# Fitting a minibinder to a DUF6922 protein

The site on this DUF6922 domain-containing protein from Bacteroidota mixed aromatic and aliphatic side chains with charged groups and exposed backbone. An 89-residue helical minibinder had to cover the greasy parts without burying polar atoms unpaired. All structures and outcomes here came from computation, not from an assay.

Target sequence: MQHDSGILSQFSKHLFWDIDTFELDINVHAKFIISKVIQYGNYTDWKLLVKCYGINLIVKNAQKIRELDKRTASFLAIIGEVPKASFLCYSTKPSTPKHWGF

Starting binder: QSEEEIIERAEEIIEEAEADIEELKNGGGDPFHLFMNYLALFVDEVGAAPLRALYKKLNKTSANPDEIIELLEELVEELKEELKERKKQ

This is the structural model for those sequences.
Amino acid sequence: MQHDSGILSQFSKHLFWDIDTFELDINVHAKFIISKVIQYGNYTDWKLLVKCYGINLIVKNAQKIRELDKRTASFLAIIGEVPKASFLCYSTKPSTPKHWGF
Amino acid sequence: QSEEEIIERAEEIIEEAEADIEELKNGGGDPFHLFMNYLALFVDEVGAAPLRALYKKLNKTSANPDEIIELLEELVEELKEELKERKKQ
Repeated sequence: MQHDSGILSQFSKHLFWDIDTFELDINVHAKFIISKVIQYGNYTDWKLLVKCYGINLIVKNAQKIRELDKRTASFLAIIGEVPKASFLCYSTKPSTPKHWGF
Repeated sequence: QSEEEIIERAEEIIEEAEADIEELKNGGGDPFHLFMNYLALFVDEVGAAPLRALYKKLNKTSANPDEIIELLEELVEELKEELKERKKQ
């Protein structure tokens, strides 16, 4: 199987700052790569992401990110033609456990 | 929301976007992130279909910041036109 390390090196270095990109695989680590690019990527990173995975897969992964910025989710809803409500980040779920009785 | 509150909010967003565009032209900020943010922010006012059309134009551009800034200006003009139509009513 051919390793996709060449395409990973085309992403902005800051996306994978404290990770050895040699350890990343475009297929195995798709969720991680999508998460980094949609949150911190520039336009070149975004275009490359779409080329690698397509809008549908990007949106499916983004829908599962609870702490995703709501503006990013709204953008993905527009281009992916899905409801905003399909994103977990639009849930009213708390991000931390509730305190006892208060 | 009253019609006056909607118009007032839209005018505030336009002012913010114009200031951000000016900063981009002076080399500050990230044209793509601002485009994404304002596209998402304007969807209730402009509608998803025109915004998807603008995104398709973005896909055809290079990574040249000036081309992305031009599309952001077009997005702002779409909001201004919508606001103008609302004020005629």

Each candidate carried substitutions in the binder and was compared with its parent, the best design up to that point.

## 1. D44K and Y55L

D44 grazed target K84, while Y55 hydrogen-bonded to target W46 and lay against W46, F75 and I79. Given both substitutions, much weaker binding was expected, and the parent was kept. No reliable pose emerged. Losing the tyrosine's contacts or bringing two lysines together could have been responsible.

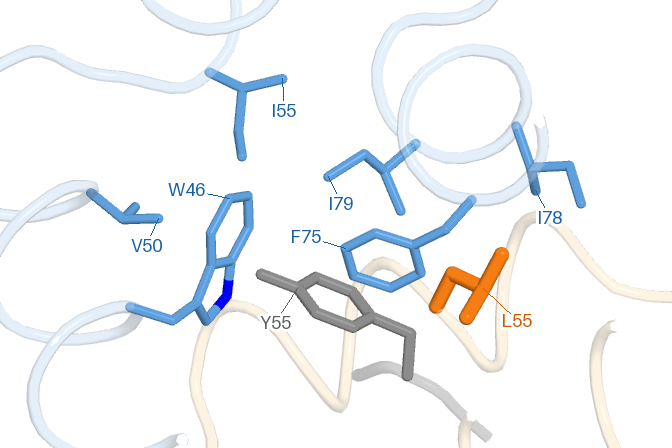
Y55L is shown near target W46, F75 and I79, with the old side chain gray, the new one orange and target residues blue. Here and below, any dashes link polar atoms that lie close in one sampled model; a bond that most other predictions lack is treated as absent in the text.

## 2. M36K

M36, in helix 2, rested on target F75. With lysine there, the candidate ranked above the parent in predicted binding and replaced it. K36 still met F75, probably through its methylene chain. Binder H33 and L41 lost contacts with target G41 and R71, so the gain had no evident explanation.

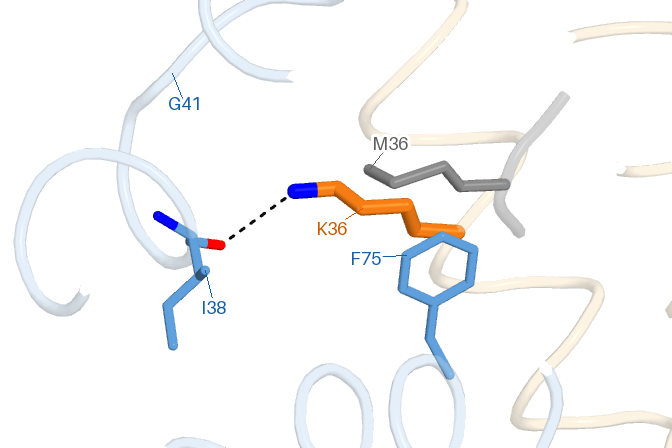
M36K is shown with target I38, G41 and F75.

## 3. F32M and A48N

F32 nestled among target N42, Y43, W46 and F75, and A48 brushed target I78. With these substitutions, predicted affinity fell steeply, and both were dropped. The binder could not be placed confidently. Methionine may have filled the aromatic pocket poorly, although A48N could also have contributed.

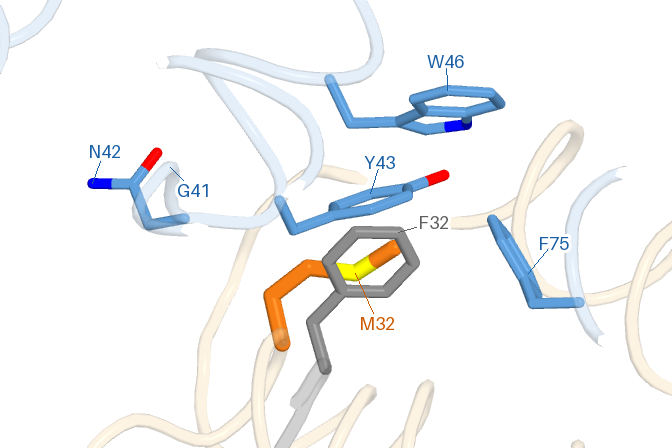
F32M is shown with target N42, Y43, W46 and F75.

## 4. V43S and N59M

V43 leaned on target I78, and N59, in helix 3, scarcely reached target Y43 and K47. The computed outcome of replacing both was an improvement, which was carried forward. S43 kept the I78 contact and hydrogen-bonded to target K84, while M59 lay across target W46, K47 and V50. Either the polar bond or the added nonpolar burial could have helped.

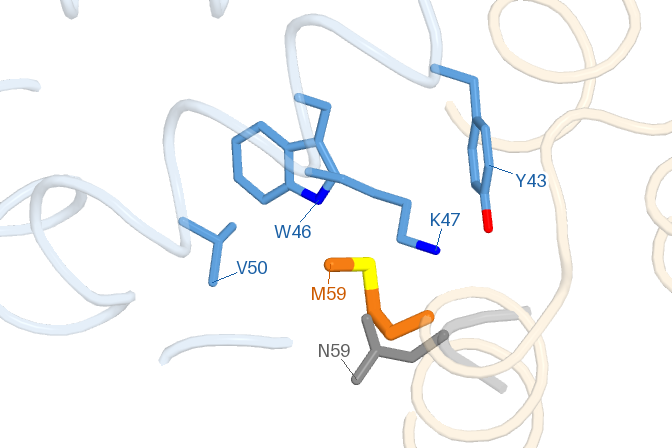
N59M is shown with target Y43, W46, K47 and V50.

## 5. M59L and K60E

M59 covered target W46, K47 and V50, whereas K60 had no lasting partner. For predicted binding, the pair was very harmful, and the parent stayed. L59 only skimmed the target, and binder T61 lost its backbone hydrogen bond to target Y43. Leucine probably lacked methionine's reach, though the charge reversal was not tested separately.

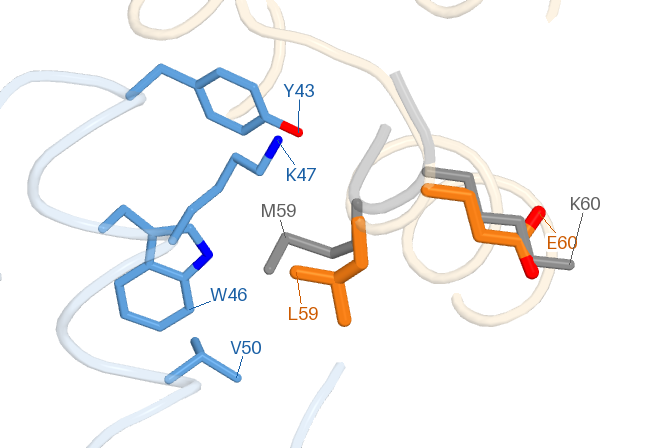
M59L and K60E are shown with target Y43, W46, K47 and V50.

## 6. A40T, D44P, I68P and L79E

A40 sat against target R71, S74 and F75, D44 formed a salt bridge with target K84, and I68 touched target Y43. L79 made no stable contact. The modelled outcome for target engagement was a large loss, and the set was discarded. No dependable pose was found, plausibly because proline disrupted helices 2 and 4.

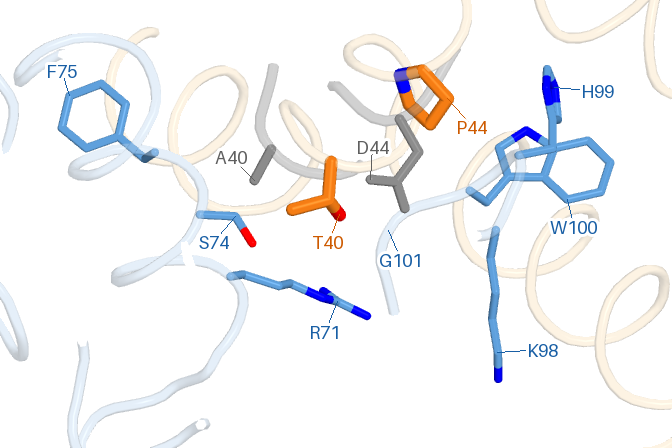
A40T and D44P are shown with target R71, S74, F75 and W100.

## 7. I6Y, R9M, A10L and Y55I

Of the three helix 1 residues, only R9 consistently touched the target, at W100 and F102. Y55 engaged target W46, F75 and I79. Given these substitutions, binding was expected to be greatly diminished, so none was kept. The binder shifted, bringing its D30 and P31 against target N42 and Y43, and no substituted residue held a contact. Removing the tyrosine may have cost an anchor.

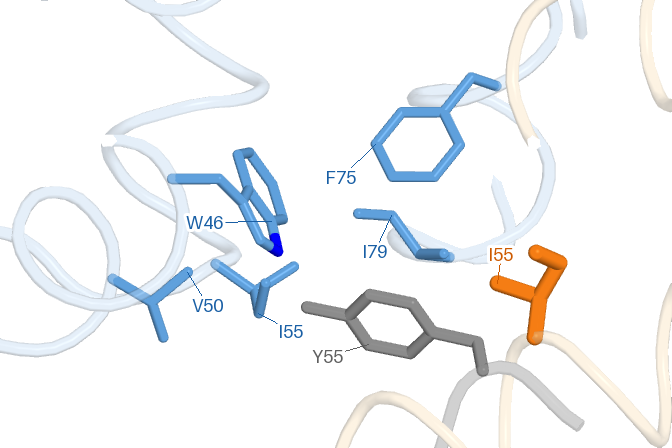
Y55I is shown with target W46, F75 and I79.

## 8. I68L

I68, in helix 4, lay against target Y43. With leucine, the candidate ranked below the parent in predicted binding and was set aside. L68 still touched Y43, but binder T61 lost its side-chain hydrogen bond to that residue. The different branching may have nudged the local packing.

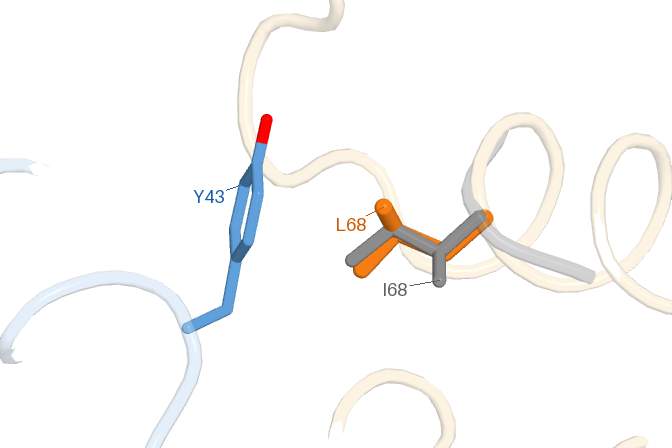
I68L is shown with target Y43.

## 9. L79Y

L79, also in helix 4, had no persistent contact with the target. With tyrosine, computed affinity rose, and this candidate became the parent. Y79 made no lasting contact either, so the interface did not explain the gain.

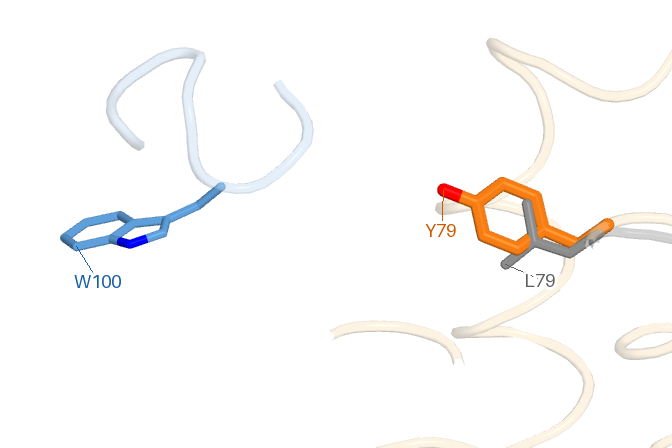
L79Y is shown with target W100.

## 10. R9Y

In this parent, R9 had no regular partner on the target. When it became tyrosine, the predicted outcome was essentially no change, and arginine was retained. Y9 also stayed unengaged, suggesting that the position contributed little.

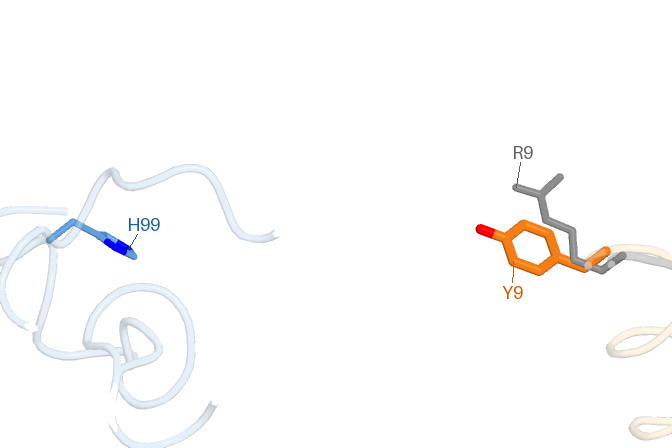
R9Y is shown with target H99.

## 11. L58F

L58, in helix 3, pressed against target Y43 and hydrogen-bonded to it through the binder's backbone. For modelled binding, phenylalanine was highly detrimental and was not kept. F58 preserved both interactions, but binder Y55 lost its packing against target W46. The larger ring may have crowded that neighbouring contact.

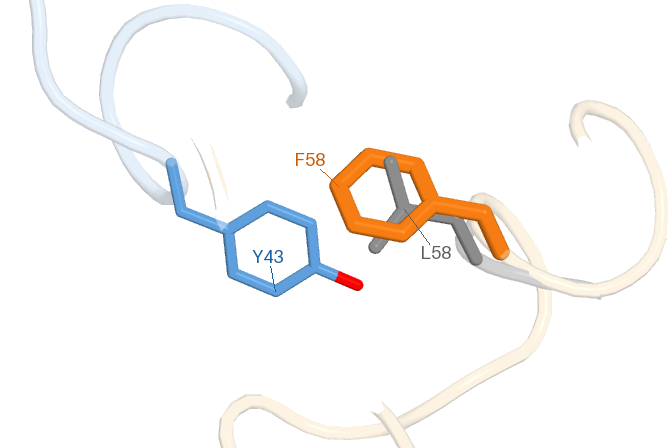
L58F is shown with target Y43.

## 12. L58S and M59I

L58 held target Y43, and M59 spanned target W46, K47 and V50. The predicted result for engagement was a severe loss, leaving the parent in place. The pose became uncertain. A small polar serine and a β-branched isoleucine together probably covered this largely nonpolar patch poorly.

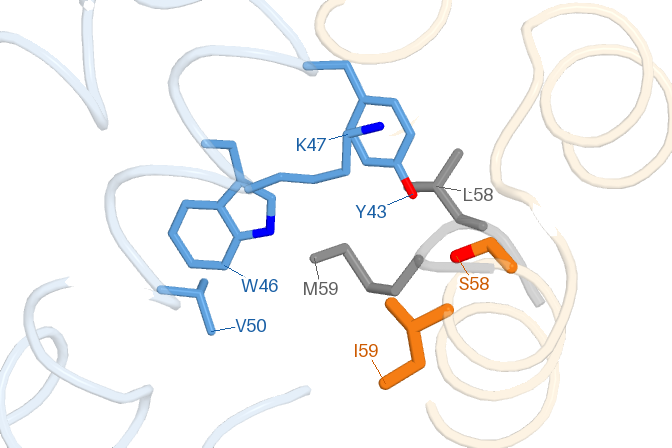
L58S and M59I are shown with target Y43, W46, K47 and V50.

## 13. F32E and M59Y

F32 contacted target N42, Y43 and W46, while M59 met target W46, K47 and V50. Given this pair, far poorer binding was expected, and the parent stood. No convincing complex was obtained. Burying a carboxylate among aromatic rings, forcing in a bulky tyrosine, or both may have been costly.

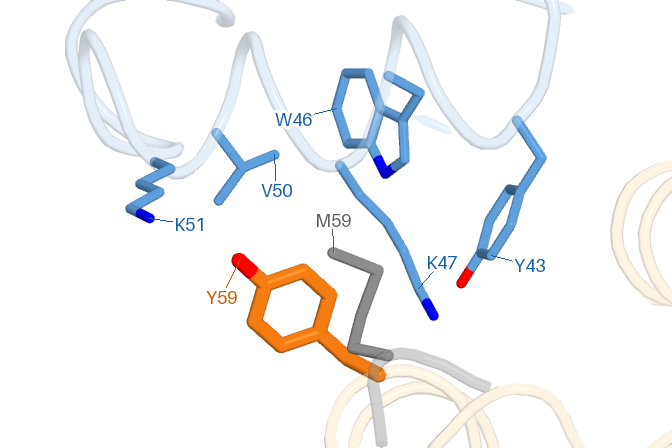
M59Y is shown with target Y43, W46, K47 and V50.

## 14. H33Q, A40G, L41D and T61L

H33 lacked a stable partner, A40 touched target R71, S74 and F75, and L41 grazed R71. T61 hydrogen-bonded to target Y43 and K47. With all four substitutions, the candidate outranked the parent in predicted binding and succeeded it.

Q33 hydrogen-bonded to the backbone of target I38 and G41 and lay against Y40. D41 formed a salt bridge with target R71, G40 made only faint contact, and L61 kept the backbone bonds while losing the hydroxyl's. Binder K36 gained hydrogen bonds to target T72 and the I38 backbone. This polar network plausibly drove the gain, but no single substitution could be credited.

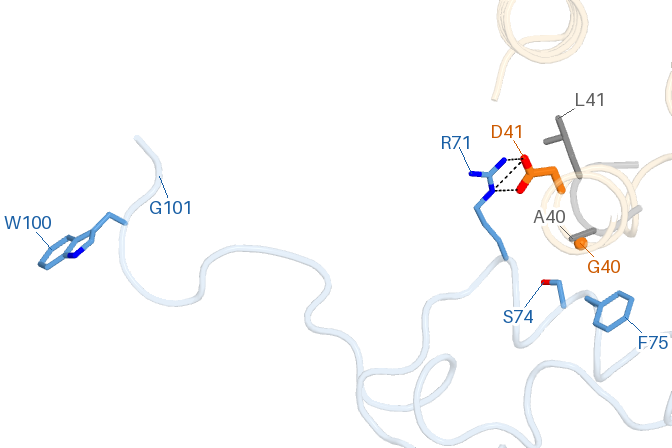
A40G and L41D are shown with target R71, S74 and F75.

## 15. K36R, L39M, L51K and A63V

K36 bonded to target I38 and T72, L39 covered target F75 and I78, L51 also met I78, and A63 brushed target Y43 and T44. With these substitutions, modelled affinity dropped sharply, and all were discarded. M39 and K51 kept their contacts and V63 reached Y43, but R36 lost T72, and binder Q33 lost target I38 and Y40. Arginine's bulk may have disturbed the polar network, or K51's charge may have suited I78 poorly.

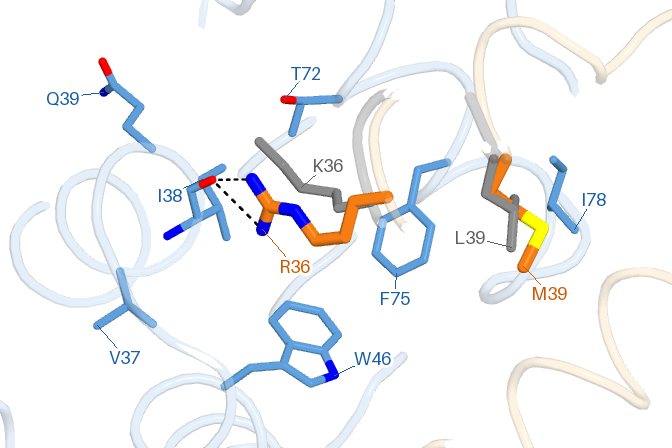
K36R and L39M are shown with target I38, T72, F75 and I78.

## 16. D30N and I68L

D30, in a loop, rested on target N42, and I68 on target Y43. After both were replaced, computed binding was about the same, so the parent remained. N30 hydrogen-bonded to the backbone of target G41, and L68 still met Y43. The new bond may have offset leucine's earlier cost, or that cost may have disappeared with binder T61.

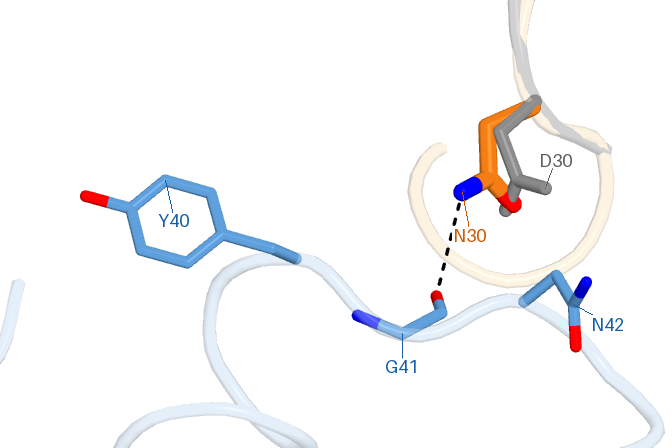
D30N is shown with target Y40, G41 and N42.

## 17. L39A and D41N

L39 lay over target F75 and I78, and D41 paired with target R71. For predicted binding, these substitutions were strongly harmful, and neither was adopted. A39 hardly reached F75, N41 touched R71 without a salt bridge, and binder S43 lost its bond to target K84. Lost burial and lost charge pairing were both plausible causes.

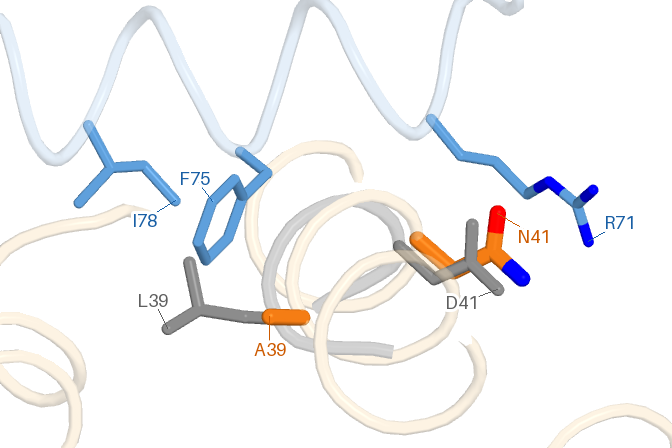
L39A and D41N are shown with target R71, F75 and I78.

## The final design

Candidate 14 was the best overall, with a confidently modelled interface and far better predicted binding than the start. It carried H33Q, M36K, A40G, L41D, V43S, N59M, T61L and L79Y.

Final binder: QSEEEIIERAEEIIEEAEADIEELKNGGGDPFQLFKNYLGDFSDEVGAAPLRALYKKLMKLSANPDEIIELLEELVEEYKEELKERKKQ

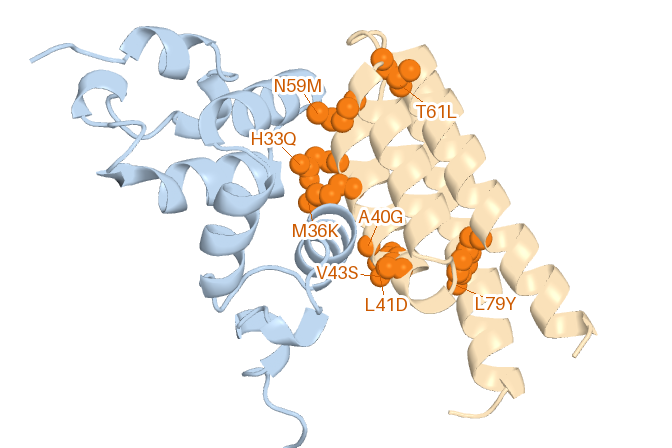
The final complex is shown with the target pale blue, the binder pale orange and side chains that differ from the start as orange spheres.

## What this target wanted

The predictions favored a nonpolar core, with aromatic binder residues F32 and Y55 around target W46, a long, flexible M59 beside them, and L39 and L51 over target I78. Against target Y43, single substitutions supported leucine over phenylalanine at binder position 58 and, less consistently, isoleucine over leucine at 68.

Around that core, they favored matched polar groups: binder Q33 and K36 at the target backbone near I38, D41 opposite target R71, and S43 and D44 opposite target K84. Binder Y79 was preferred for no visible reason.

Candidates fared poorly in the predictions when they removed the core aromatics, replaced M59 with branched or aromatic residues, put prolines in helices, or weakened the polar pairings. Most of those changes came in groups, so their individual costs remained uncertain.